The starting design is a nanobody that rests its CDR3 loop along a strand of its target, an integrating conjugative element protein from Pseudomonadota. All structures and outcomes here are computed rather than measured, each effect coming from a comparison of predicted interfaces.

Target sequence: MLGSRACLALGTDIWIVTDQQHRVHAPSHARVIELDAPTQIETTLSQGLPANPSDAAAEVRDRLGNRAVSQQLTAAYQGVTDAWRIGIAKIPAVVVDQRYVVYGEPDVAHAMARIQAYRETHP

Starting binder sequence: QLQLVESGGGLVQAGGSMRLSCAASGFSDLVWMGWHRQAPGKQRELVAKIADGSAYYDDSVKGRFTISRDNTKNTVYLQMNSLKVEDTAVYYCAAMVEDDGINPLYWGQGTQVTVSS

Predicted starting complex, target first:
């Protein structure tokens, strides 16, 4: 079983594109893109709001003033954009070097091994 | 062995038109083909892509650019009309293929499009 840390020592860039329904165990260096993350964050921001619309809008603005929250939301939307840019069609997806994609393999180490073998026979 | 060969770039006056071509050779299992561009000092961005006759366009080019594909020649075209100075960039052909459960992404060398005012 190959750990992704050995591959990362070679400078490999790994993305894992997923959502809450298709969670996989991600190596610590891999970038995890959760396609439903924008919706999840926005739902959380909408919880427990006052009934008055003006007060609700003010509360949302206050919550978005939290730098960690605003950074999470920005990163989540960037992830969706990046997955779209390289044409991700299914999840889970393991993406190596923004170039090689394996779909439907929840074992990330196995997906990476398949990509490595492919690269060796398709230089 | 897969090659993407681009042609059609050059200098054009604002308001003018230009057609880019990209011929793909060496495989038959294309998932999609498309065009990206990179302006000086900016990141490469998607312009248009086509899969099975369905086309997508970036909002900045919608209505002005048309992507099409000739499946008999494995060639994709980008018709660019009403060109603006902001369209100045290196345009890259891109293709995603299906091969043995792996989906590699390929790029062409790029072709310069310069729009003068």
């Amino acid at each position: 079983m190959l750990g992704s840390r050995a591959c990362l020592a070679l400078g490999t860039d790994i993305w894992i594109v997923t959502d809450q329904q298709h969670r996989v165990h991600a190596p610590s260096h891999a970038r995890v893109i959760e396609l439903d993350a924008p919706t999840q964050i926005e739902t959380t921001l909408s919880q427990g709001l006052p009934a008055n619309p003006s007060d609700a809008a003010a509360e949302v603005r206050d919550r978005l003033g939290n730098r960690a929250v605003s950074q999470q939301l920005t990163a989540a939307y960037q992830g969706v954009t990046d997955a779209w840019r390289i044409g991700i069609a299914k999840i889970p997806a393991v993406v190596v070097d923004q170039r090689y994609v394996v779909y439907g393999e929840p074992d990330v180490a196995h997906a990476m091994a398949r990509i490595q073998a492919y690269r060796e026979t398709h230089p | 062995q897969l090659q993407l060969v681009e042609s059609g770039g050059g200098l054009v006056q604002a308001g003018g038109s230009m057609r880019l071509s990209c011929a793909a050779s060496g495989f038959s299992d294309l998932v999609w083909m498309g065009w990206h561009r990179q302006a000086p000092g900016k990141q490469r961005e998607l312009v248009a892509k086509i899969a099975d006759g369905s086309a997508y366009y970036d909002d900045s080019v919608k209505g002005r650019f048309t992507i099409s594909r000739d499946n008999t020649k494995n060639t994709v075209y980008l018709q660019m009309n009403s060109l603006k100075v902001e369209d100045t960039a290196v345009y890259y052909c891109a293709a995603m293929v299906e091969d043995d459960g792996i989906n590699p992404l390929y790029w062409g060398q790029g072709t310069q499009v310069t729009v003068s005012s």

Numbering runs sequentially along each chain, not by an antibody scheme. Binder N103 and L105 form backbone hydrogen bonds with target V101 and R99. Nearby, binder D99, I102 and P104 gather around Y118 on a target helix. At a second patch, binder L46, K49 and Y56 lie against target W84, while binder W32 covers target G87.

## Round 1: K49W

Q: What happens when binder K49, in CDR2, becomes tryptophan?

A: The replacement is predicted to be harmless but no gain, so lysine stays. Both side chains lie against target W84, and the larger ring finds no new partner.

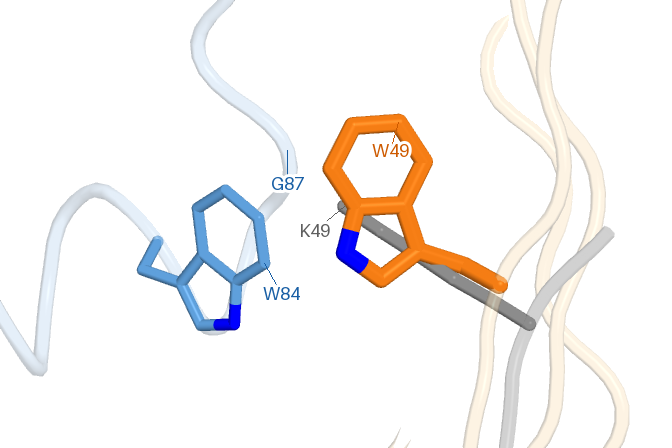
K49W beside target W84 and G87, with the old side chain gray, the new one orange and target residues blue. Dashes in these pictures mark polar contacts in a single prediction; a bond that most other predictions lack is treated as absent in the text.

## Round 2: K49S

Q: How does a small serine fare at the same position?

A: K49S is computed to be unfavorable and is dropped. The binder can no longer be placed reliably, so its new contacts are unknown. Serine may be too short to reach target W84 as lysine and tryptophan do.

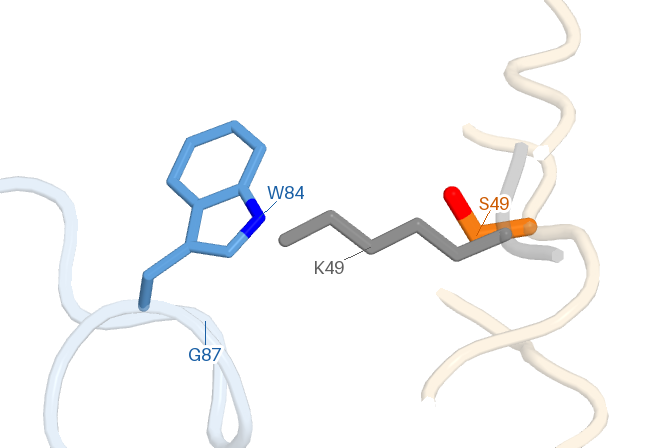
K49S with target W84 and G87.

## Round 3: D99Q and G101Y

Q: What follows from making D99Q and G101Y together in the binder's CDR3?

A: The pair is predicted to be harmful and is not kept. Beforehand, binder D99 hydrogen-bonds to target Y118, and binder G101 grazes target V101, V102 and R114. Afterward there is no dependable model of the complex, and this round cannot separate the two replacements.

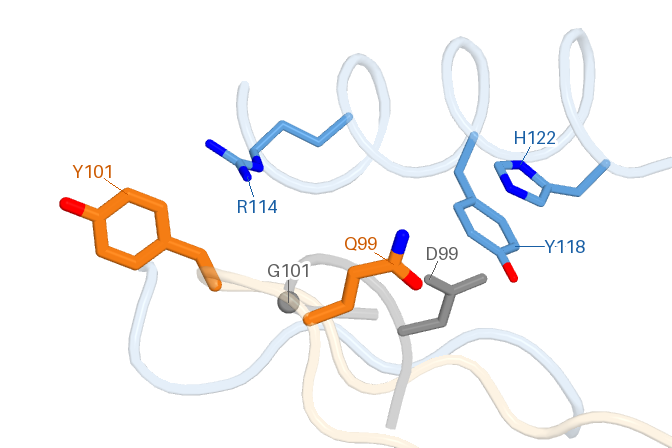
D99Q and G101Y near target R114, Y118 and H122.

## Round 4: G101Y

Q: What does G101Y do alone?

A: It too is computed to be unfavorable, and glycine stays. The binder's placement is again uncertain. Tyrosine may crowd the target surface that glycine only brushes, or the loop may need glycine's flexibility.

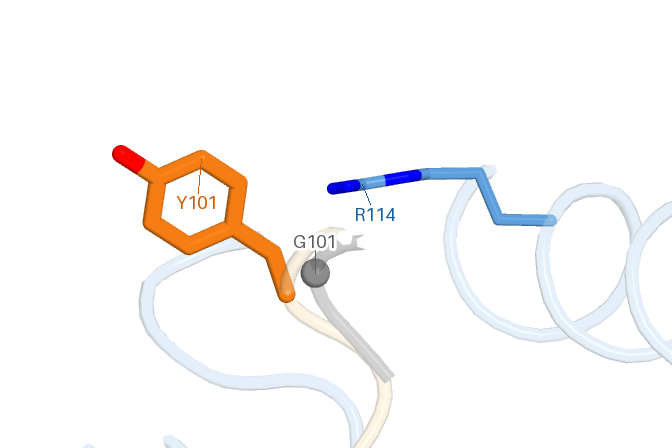
G101Y next to target R114.

## Round 5: N103H

Q: How does the design respond when binder N103 becomes histidine?

A: N103H is predicted to be helpful and gives the best design so far. Histidine preserves the backbone pairing with target V101 and the contact with target V101 and Y103. Its side chain also hydrogen-bonds to the backbone of target V101, which plausibly secures the loop against the strand.

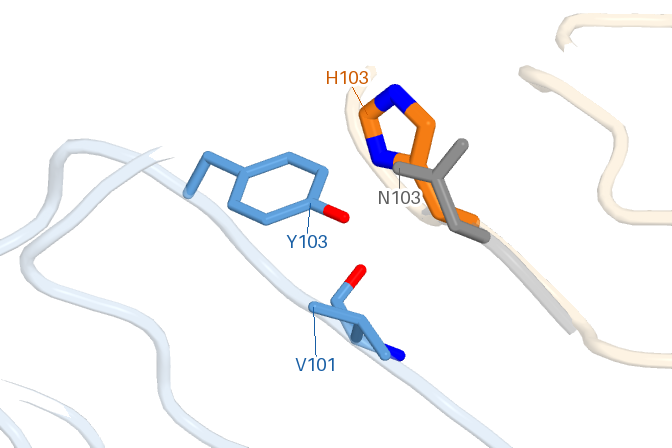
N103H with target V101 and Y103.

## Round 6: G101W

Q: With that histidine in place, what comes of tryptophan at binder position 101?

A: G101W is computed to be strongly unfavorable and is discarded. Glycine's light contact gives way to a complex with no reliable arrangement. As with tyrosine, the likely trouble is excess bulk or lost backbone freedom.

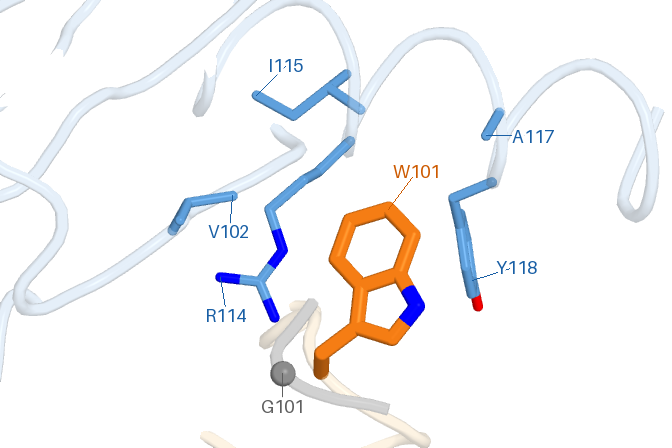
G101W among target V102, R114, I115, A117 and Y118.

## Round 7: M96Q and I102V

Q: What is the joint effect of M96Q and I102V in the binder's CDR3?

A: Together they are computed to be favorable, and both join the best design so far. Methionine only skims target I86, V101 and Y103, whereas glutamine rests against target Y103 and hydrogen-bonds to it. The smaller valine retains isoleucine's contacts with target R114, I115 and Y118, though not Y100.

Elsewhere, binder K49 gains a hydrogen bond to the backbone of target G87, and the backbone of binder L105 gains one to target R99. Binder H36 and L105 lose contact with target R85 and I86, respectively. Neither replacement can take sole credit.

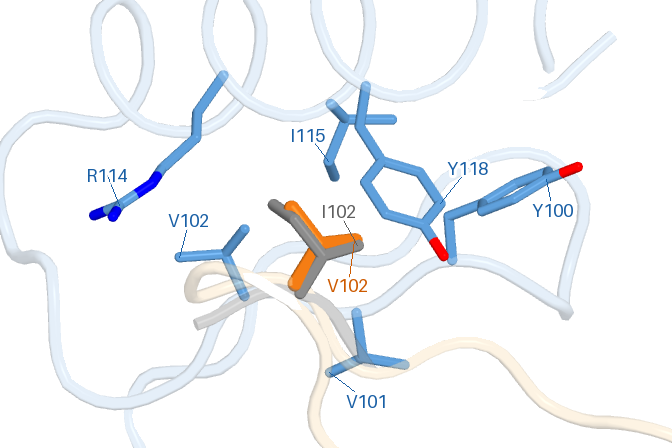
I102V amid target Y100, V101, V102, R114, I115 and Y118.

## Round 8: K49Y

Q: In this updated design, what if binder K49 becomes tyrosine?

A: K49Y is predicted to be harmful, so lysine remains. Tyrosine leans on target W84 but gives up the hydrogen bond to the backbone of target G87. Lysine lacks that bond in round 1, which may explain why an aromatic ring is tolerated there.

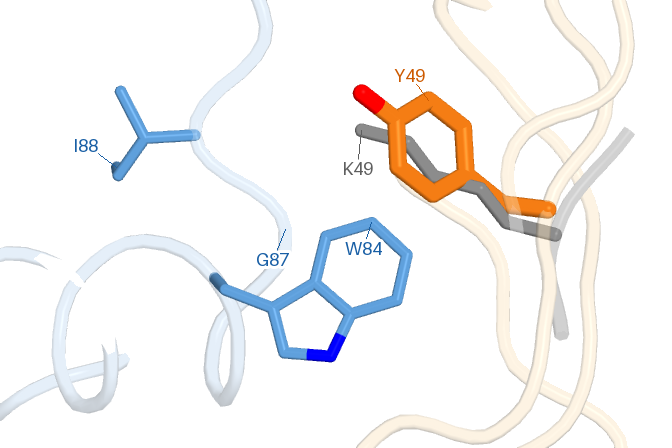
K49Y beside target W84, G87 and I88.

## Round 9: H103L

Q: How does leucine compare with histidine at binder position 103?

A: H103L is predicted to be very harmful, and histidine stays. Leucine maintains the backbone pairing and still touches target V101 and Y103, but its side chain cannot hydrogen-bond. Binder Q96 also loses its hold on target Y103, and binder W32 its bond to target G87, suggesting that histidine supports a wider polar network.

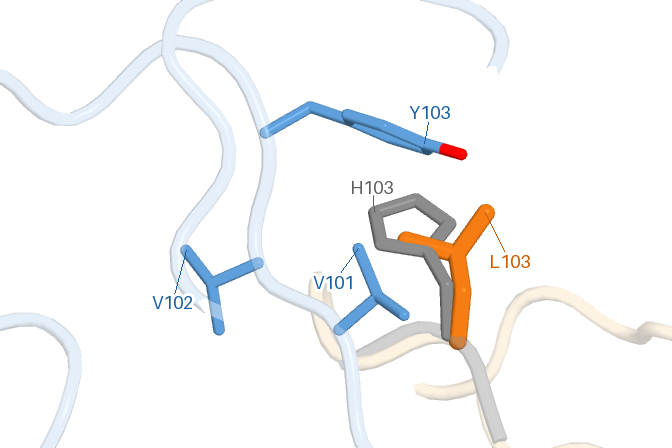
H103L with target V101, V102 and Y103.

## Round 10: V102W

Q: What results when binder V102 becomes tryptophan?

A: Computed to be highly unfavorable, V102W is set aside. Valine nestles against target R114, I115 and Y118, while the tryptophan variant has no trustworthy placement. A site that accepts valine and isoleucine probably lacks room for so large a ring.

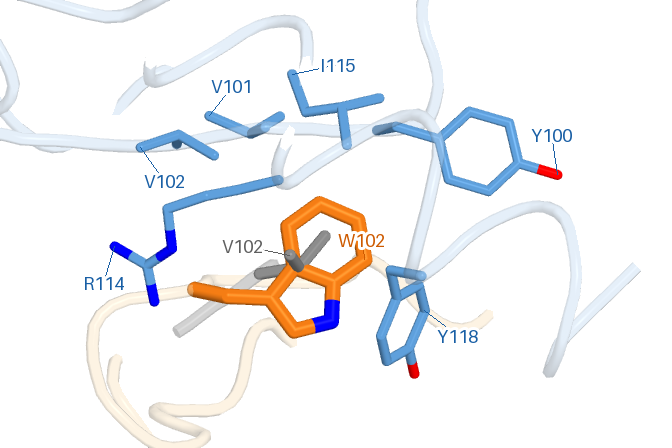
V102W amid target Y100, V101, V102, R114, I115 and Y118.

## Round 11: Y57I and D99N

Q: What do binder Y57I in CDR2 and D99N in CDR3 do together?

A: The combination is predicted to be severely harmful, and neither is kept. Isoleucine loses tyrosine's faint contact with target W84, and asparagine stays against target Y118 without aspartate's hydrogen bond. Binder W32 also lets go of target G87, and binder L46 of target R85. The second patch seems to loosen, but the cause cannot be assigned to either replacement.

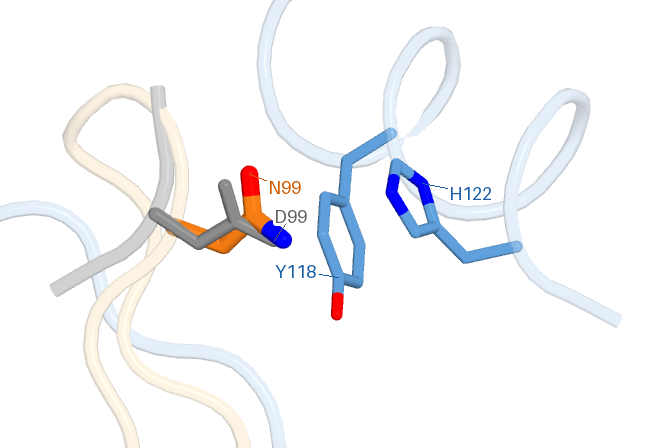
D99N near target Y118 and H122.

## Round 12: Q96L

Q: What is the effect of leucine in place of binder Q96?

A: Q96L is computed to be very unfavorable, so glutamine is retained. Leucine still touches target Y103 but cannot hydrogen-bond to it. That bond, more than simple filling of space, appears to be what this position contributes.

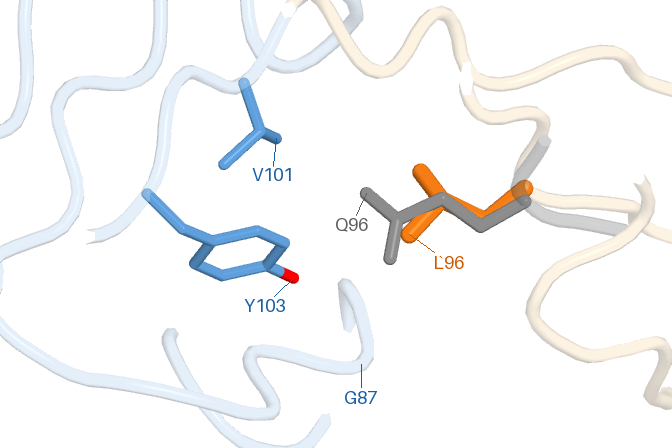
Q96L with target G87, V101 and Y103.

## Round 13: D99L

Q: And what about leucine in place of binder D99?

A: D99L is predicted to be roughly neutral, leaving the best design so far unchanged. Leucine lies against target Y118 without the hydrogen bond, and the backbone of binder D100 loses its bond to target R114. New contacts, from binder Q43 to target R85 and binder L105 to target I86, may compensate. Losing aspartate's bond is therefore unlikely to explain round 11 by itself.

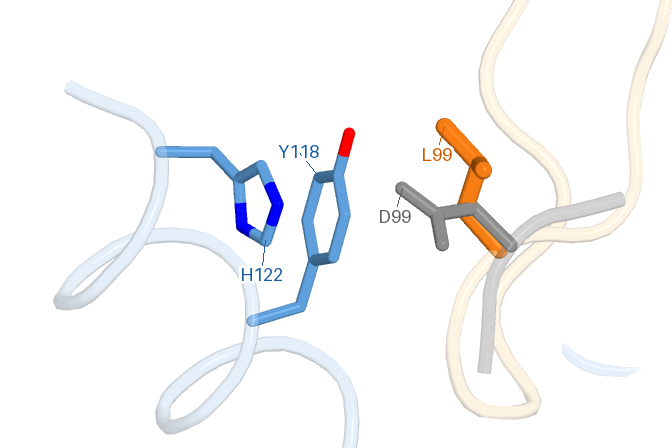
D99L near target Y118 and H122.

## Round 14: Q96E

Q: What happens when binder Q96 becomes glutamate, similar in shape but charged?

A: Q96E is computed to be unfavorable and is not adopted. Glutamate keeps both the contact and the hydrogen bond with target Y103. Binder L105 gains contact with target V101 but loses a bond to target R99, and binder H103 loses its side-chain bond to target V101. The charge may unsettle this neighboring network.

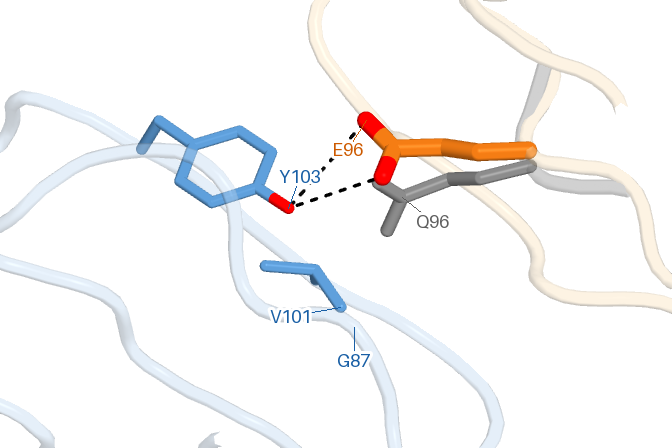
Q96E with target G87, V101 and Y103.

## Round 15: S28A

Q: How does the design fare when binder S28, in CDR1, becomes alanine?

A: S28A is predicted to be helpful and is carried into the best design so far. Neither residue touches the target consistently, so the contacts do not explain the gain.

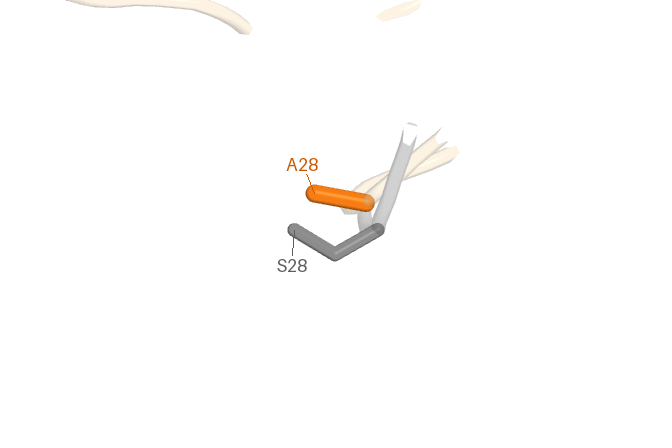
S28A, with no target residue close enough to be drawn.

## Round 16: W32R and K49N

Q: What comes of pairing the binder replacements W32R and K49N?

A: The pair is computed to be strongly unfavorable and is dropped. Arginine keeps the hydrogen bond to the backbone of target G87 but not tryptophan's close fit against it. Asparagine only brushes that glycine, losing lysine's bonds to the backbone of target G87 and I88. Hydrogen bonds from binder L46 and D58 to target W84, and from binder Q96 to target Y103, also disappear. Either replacement, or both, could be responsible.

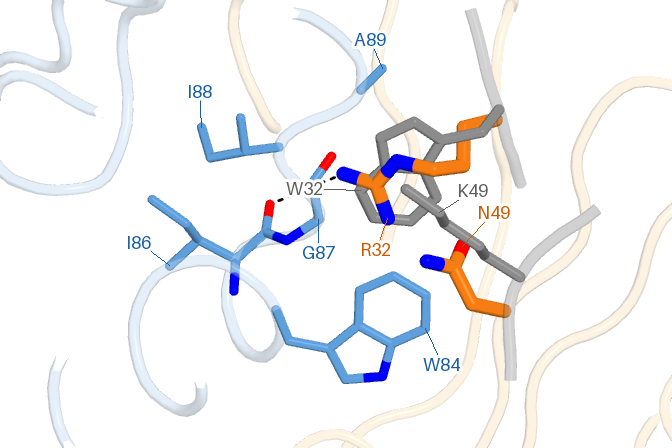
W32R and K49N beside target W84, I86, G87, I88 and A89.

## The final design

The overall best carries S28A, M96Q, I102V and N103H, a set computed to be far more favorable than the start.

Final binder sequence: QLQLVESGGGLVQAGGSMRLSCAASGFADLVWMGWHRQAPGKQRELVAKIADGSAYYDDSVKGRFTISRDNTKNTVYLQMNSLKVEDTAVYYCAAQVEDDGVHPLYWGQGTQVTVSS

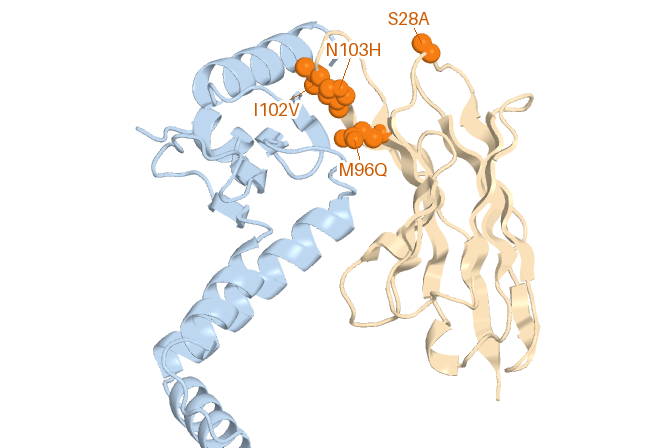
The whole final complex, with the target pale blue, the binder pale orange and side chains that differ from the start as orange spheres.

## What this target wants

The predictions favor a CDR3 that pairs its backbone with target R99 and V101 through binder positions 105 and 103, reinforced by polar side chains. Binder H103 bonds to the backbone of target V101, and neutral binder Q96 to target Y103. Against the target helix, they favor a modest branched side chain at binder 102, with glycine at 101. Binder 99, facing target Y118, accepts aspartate or leucine.

At the second patch, the favored design holds the target's G87 loop with binder W32 and the long hydrogen-bond donor K49. Binder H36, Q43, L46, Y56 and D58 surround target W84 and R85, though none is varied here. Alanine is preferred at binder 28, for reasons the contacts do not reveal.

On the binder, the predictions argue against large aromatics at 101 or 102, leucine at 96 or 103, a negative charge at 96, and serine or tyrosine at 49.